An arginine on a strand of the target, a bacterial YdhG-like domain-containing protein, meets the acidic N-terminal end of a 64-residue, three-helix minibinder. All structures and binding outcomes here are computed, and none has been checked by experiment.

Target sequence: MAKNENKTTENEASVEDFLNTVKDESKRADSFEVKQMMERITGHPAKMWGSSIVGFDVYHYKYNSGREGDMLKVGFSPRSTALTLYIMPGFDRYEELMSKLGKYKTGKSCLYIKKLENVDKAVLEELITESYNYMTEKYG

Starting binder: QDDPAAEYEAALQRIKRAVERKTGRRLSEAEFRRLMSRFFREEGPGQFPLDAEEVIEFMAERVQ

Here is the predicted structure of the unmutated complex.
Amino acid sequence: MAKNENKTTENEASVEDFLNTVKDESKRADSFEVKQMMERITGHPAKMWGSSIVGFDVYHYKYNSGREGDMLKVGFSPRSTALTLYIMPGFDRYEELMSKLGKYKTGKSCLYIKKLENVDKAVLEELITESYNYMTEKYG
Amino acid sequence: QDDPAAEYEAALQRIKRAVERKTGRRLSEAEFRRLMSRFFREEGPGQFPLDAEEVIEFMAERVQ
Repeated sequence: MAKNENKTTENEASVEDFLNTVKDESKRADSFEVKQMMERITGHPAKMWGSSIVGFDVYHYKYNSGREGDMLKVGFSPRSTALTLYIMPGFDRYEELMSKLGKYKTGKSCLYIKKLENVDKAVLEELITESYNYMTEKYG
Repeated sequence: QDDPAAEYEAALQRIKRAVERKTGRRLSEAEFRRLMSRFFREEGPGQFPLDAEEVIEFMAERVQ
């Protein structure tokens, strides 16, 4: 029950309107830059997921339990302390890229960056590209 | 104040405690992290960590 009802889902809210609510000018500019980067890399339009996540393309997951759903292949969320980028395969396969990326923190599938100027944008673009290609190859 | 890294770590600890309650086993941080890596490898990222019950069930079935 409750777990499927608590999913983050794609919706029709305006990405542009959402990003324009980001009050910090630097973070707002960075957010639009990441949006443009992910649009270019994926060839897909930005879509809202839940109230605060911007996602690009969709894959279908199915757990061995039988629970299933859809999720973004790559995306980001401007948060108060950082930009969160969703690198869905995680970072274990991208050790060399991560060593060159710059200043960041990570969770399992989350890359936390305070400002884009703190990372090498070409390395970031390569990471997003590799992640997106992996998700597409694995899930379609 | 919205701190996603702190929120993420709190979610992980809630999952760990739930697995310990469900299994009656104490998990080291190392064992927990290995089970989490196994989940991502075998099941994929899905809705993690929002879909916590899926992760809890997966881990509980695999705790010795």

Each variant changes the reference, meaning the best binder so far.

The first change is P4S, and predicted affinity worsens. In helix 1, binder P4 rests against that arginine, target R79, and against target Y112. The serine variant cannot be placed reliably, perhaps because it lacks proline's rigid, nonpolar ring.

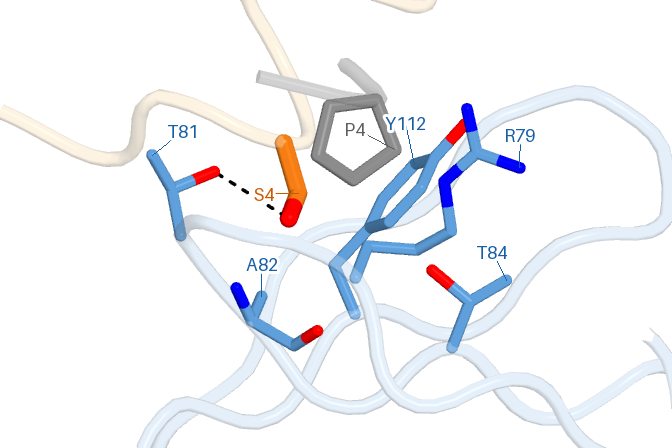
P4S beside target R79 and Y112, with the old side chain gray, the new one orange and target residues blue. Each close-up shows one of several predicted models, with close polar atoms joined by dashes; some don't hold up in repeat predictions, and the text doesn't count them.

The binder bearing Y8E, V19A, M36I and L50D is predicted to engage the target more tightly, and becomes the reference. In helix 1, binder E8 keeps the tyrosine's hydrogen bond to the target K108 backbone and adds one to target Y112. Binder I36 in helix 2 and the unchanged F48 now lie against K108. Binder position 19 still makes no stable contact, and loop residue D50 only grazes target K7 and T8. The new hydrogen bond may help, but no single change can be credited.

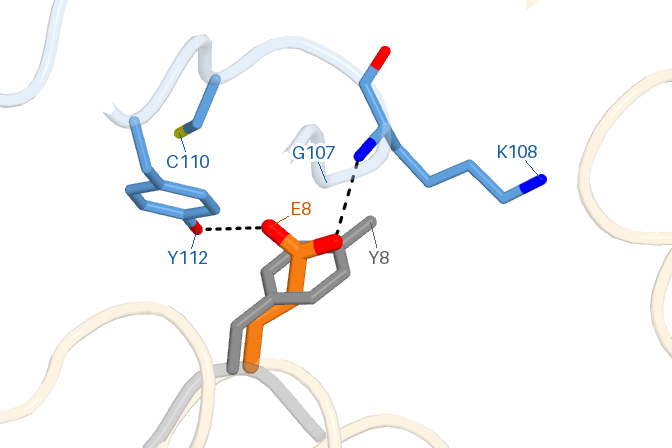
Y8E with target G107, K108 and Y112.

With A5F, E8D, I36W and G44V, modelled binding weakens sharply, and no dependable pose emerges. In the reference, binder A5 and E8 meet target Y112, I36 meets target K108, and loop residue G44 skims target Y63 and Y139. The larger side chains could crowd the interface, and aspartate may be too short for glutamate's hydrogen bonds.

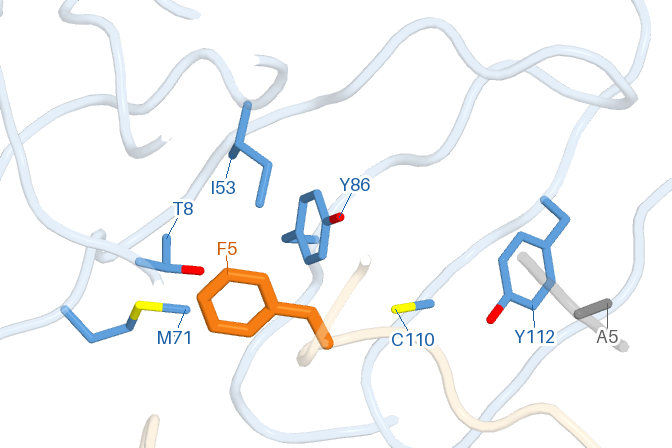
A5F overlaid on the reference pose, with target Y86, C110 and Y112.

The P4S variant of the current reference appears to have far lower predicted affinity. Binder P4 still sits against target R79 and Y112, and replacing it again leaves the binding mode uncertain. The proline thus seems to matter in both backgrounds.

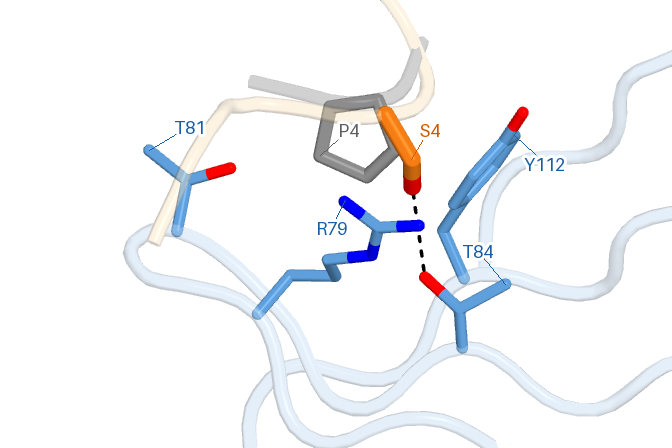
P4S with target R79, T81, T84 and Y112.

Next come P4Q, E8F, R33E and Q47L, and predicted affinity worsens greatly. The variant, which has no reliable placement, gives up the proline and the carboxylate of binder E8. Leucine also cannot reproduce the side-chain hydrogen bonds from binder loop residue Q47 to the backbone of target T8 and D70. Binder R33, in helix 2, has no lasting contact to lose. The individual costs cannot be separated.

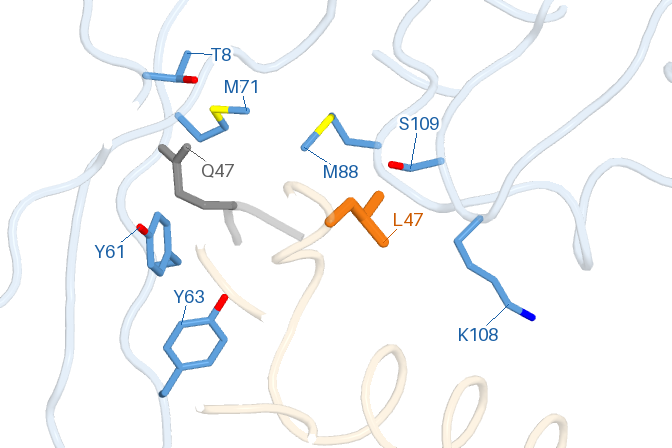
Q47L overlaid on the reference pose, with target T8, Y61, Y63 and M71.

The binder bearing D3V is expected to engage the target far less tightly than the reference does. Binder D3, in the N-terminal loop, touches and hydrogen-bonds to target T81. Valine's side chain cannot accept such a bond, which may explain why no convincing complex results.

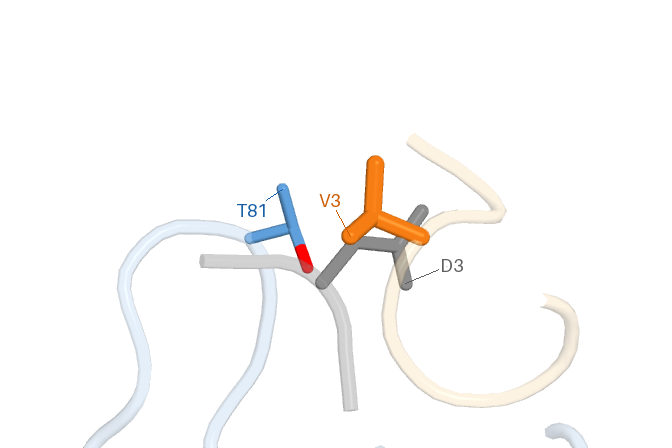
D3V beside target T81.

With Q47N, predicted binding holds about steady. The shorter amide gives up the bonds to the target T8 and D70 backbone but forms one to target N6. It stays against target Y61 and M71, and its own backbone still bonds to target Y63. The exchange seems roughly even, and the reference keeps Q47.

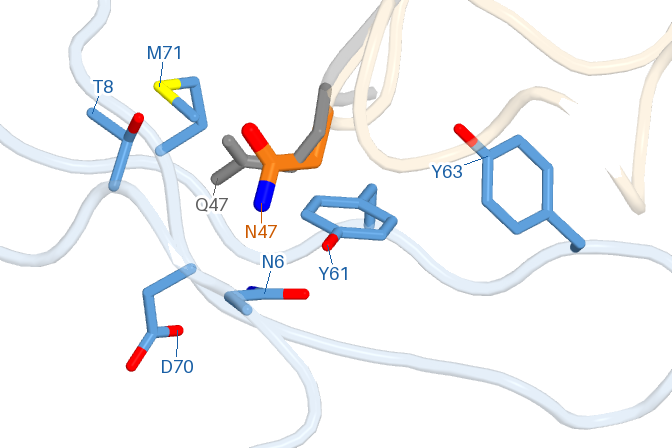
Q47N with target N6, Y61, Y63 and M71.

The Q47S variant's computed affinity seems about the same as the reference's. Serine hydrogen-bonds to target N6 and Y61 in place of T8 and D70, loses contact with target M71, and preserves the backbone bond to target Y63. Elsewhere, binder D50 gains a bond to the target T8 backbone, while binder E54 loses its salt bridge to target R67. Q47 stays, although smaller polar residues apparently serve as well.

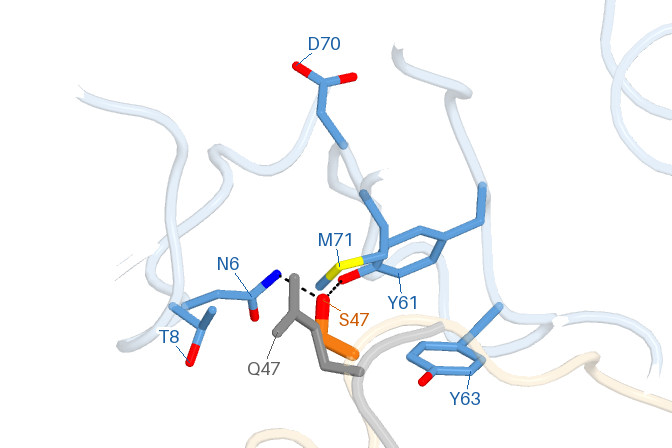
Q47S with target N6, T8, Y61 and Y63.

The next changes are D3E, A11S, D50S and E54D, and predicted affinity falls steeply, with no trustworthy pose. In the reference, binder E54 in helix 3 reaches target Y63, S65 and R67, whereas binder A11 and D50 make little or no contact. Both acid swaps preserve charge but alter reach, which might disturb those contacts or the bond from binder D3 to target T81.

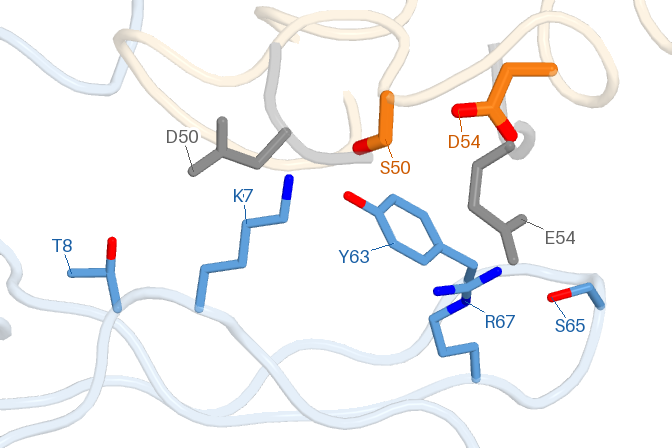
E54D and D50S overlaid on the reference pose, with target K7, T8, Y63, S65 and R67.

The binder bearing A5E is predicted to engage the target more tightly than the reference does. This helix 1 position keeps its contact with target Y112 and now reaches target K105, forming a salt bridge. Glutamate probably suits the spot because its methylenes can lie along the ring while its charge meets the lysine. A5E is carried forward.

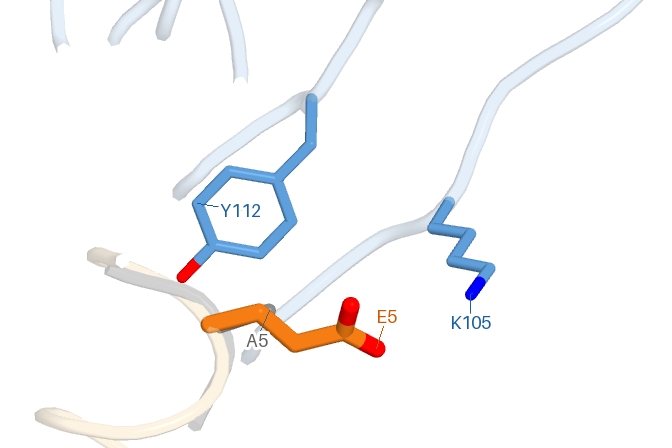
A5E with target K105 and Y112.

With E8A, E43Y, G46L and E54I, modelled binding weakens greatly, and the binder's position is unresolved. The changes remove carboxylates that hydrogen-bond to the target: E8 to K108 and Y112, E43 in helix 2 to N64, and E54 to S65. They also add bulk at binder loop residue G46, whose backbone bonds to target Y59. Any of these could contribute.

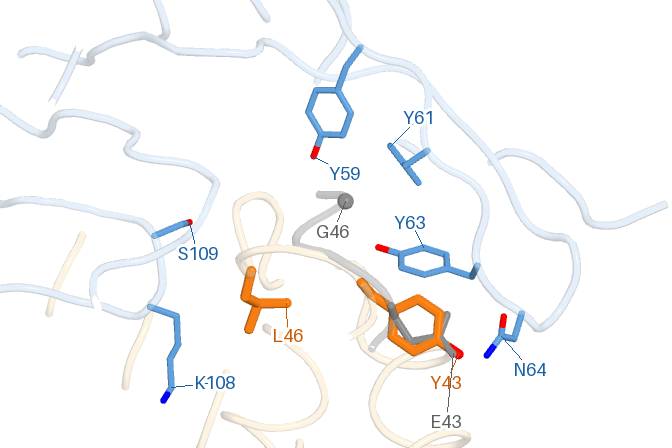
E43Y and G46L overlaid on the reference pose, with target Y59, Y63 and N64.

The G46A variant's predicted affinity appears higher, and it becomes the reference. Alanine loses the bond to target Y59 and only brushes target Y63, but neighbouring contacts shift. Binder P45 gains a backbone hydrogen bond to Y63 and contact with target Y139, and binder D50 meets target N6, while binder Q47 lets go of target N6 and T8. The methyl group may act indirectly, by favoring a different loop shape.

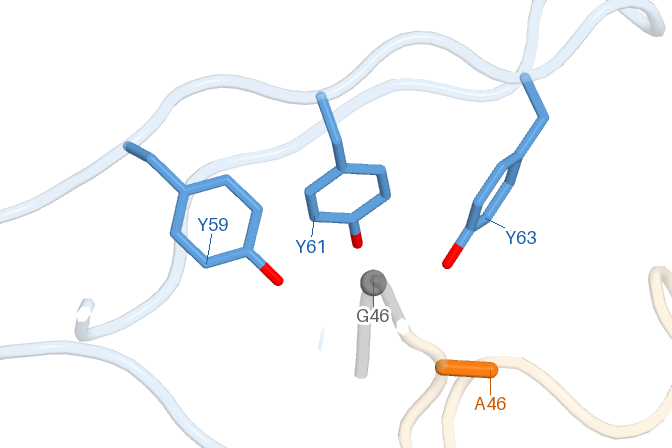
G46A with target Y59, Y61 and Y63.

The next change is D2V, and predicted affinity worsens greatly. Binder D2, in the N-terminal loop, forms a salt bridge with target R79 and hydrogen bonds with the backbone of target S80 and T81. Valine retains only a glancing contact with S80, and binder D3 no longer rests on T81. The aspartate therefore seems to anchor this stretch of chain.

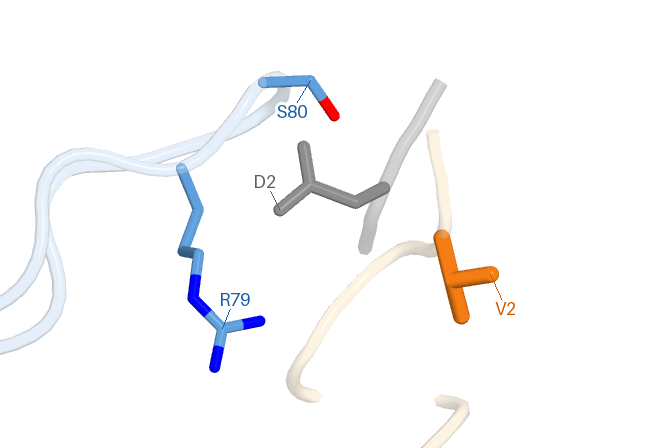
D2V beside target R79 and S80.

The binder bearing D2Y, S37Q, A46L and D51H is expected to engage far less tightly than the reference, and has no credible pose. Besides losing D2 and enlarging A46, it alters binder S37, which hydrogen-bonds to target K108 from helix 2. It also replaces binder D51 in helix 3, which bonds to target Y63 and pairs with target R67. Losing D2 might suffice, given D2V, but its share is not isolated.

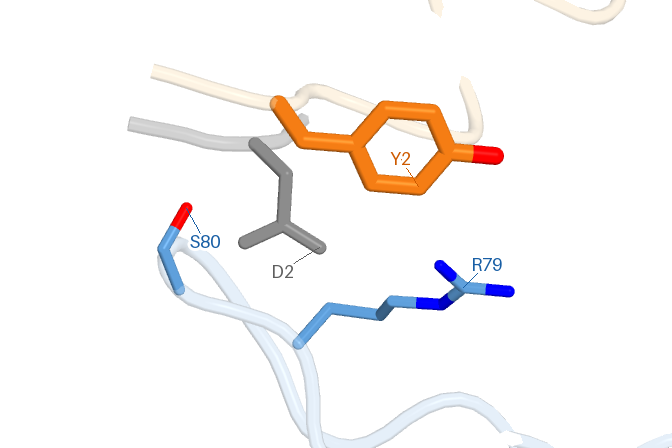
D2Y beside target R79 and S80.

With E8I, predicted binding weakens sharply. Isoleucine loses the contact with target G107 and the hydrogen bonds to target K108 and Y112, and scarcely reaches the latter. Binder P45 also parts from target Y139. Since both tyrosine and glutamate bond to the K108 backbone, this position probably needs a long side chain with a polar tip.

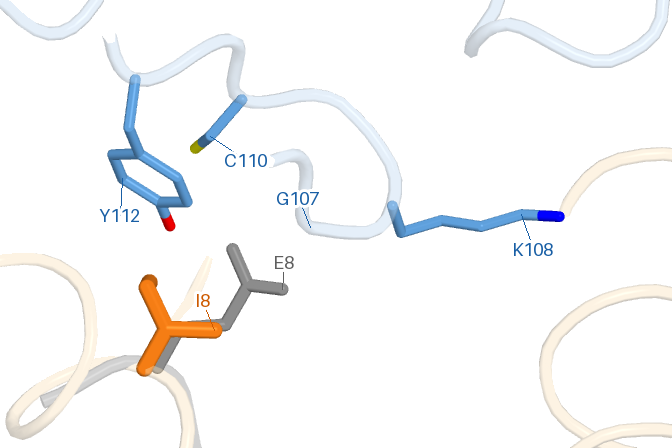
E8I with target G107, K108 and Y112.

The E54A variant's computed affinity seems higher than the reference's, and the change is kept. Alanine stays against target Y63 but gives up target S65 and R67. Binder D51 gains contact with target Y61, while binder P45 loses target Y139. These contacts do not clearly explain the gain, though removing a flexible acid near D51 may ease local repulsion.

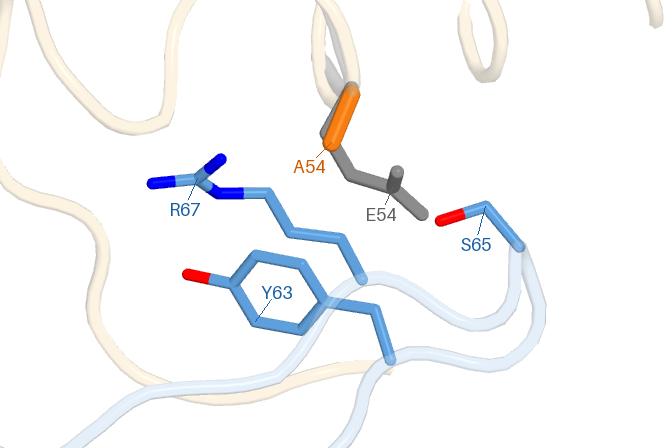
E54A with target Y63, S65 and R67.

The best design overall carries A5E, Y8E, V19A, M36I, G46A, L50D and E54A. It is predicted to bind far better than the starting binder, through a confidently modelled interface.

Final binder: QDDPEAEEEAALQRIKRAAERKTGRRLSEAEFRRLISRFFREEGPAQFPDDAEAVIEFMAERVQ

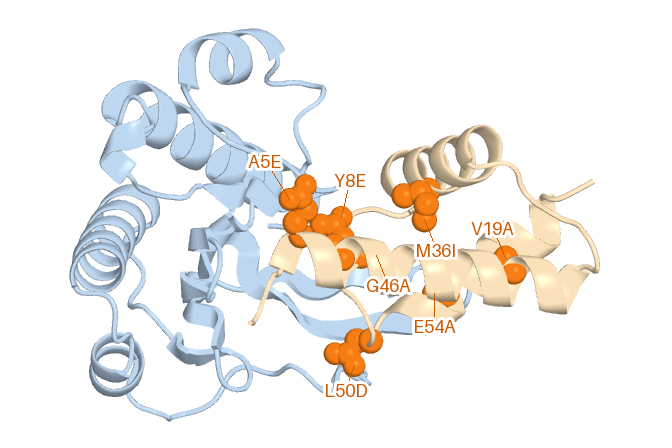
The final complex, with the target pale blue, the binder pale orange and side chains that differ from the start as orange spheres.

The predictions favor an acidic N-terminal segment on the binder: D2 for target R79 and S80, D3 for target T81, E5 for target K105, and E8 for target Y112 and the K108 backbone, with P4 set against R79 and Y112. In helix 2, binder I36, S37 and F40 meet target K108, and binder F39 and E43 meet target Y63, although none is tested alone. Near Y63, alanine is favored at binder positions 46 and 54, alongside a D51 that pairs with target R67. Binder position 47 accepts glutamine, asparagine or serine, at least with glycine at 46. The predictions argue against branched hydrophobic residues at binder positions 2, 3 and 8, and against giving up P4. Bulky residues at binder positions 5, 36, 44 and 46 also warrant caution, though that evidence comes only from combined changes.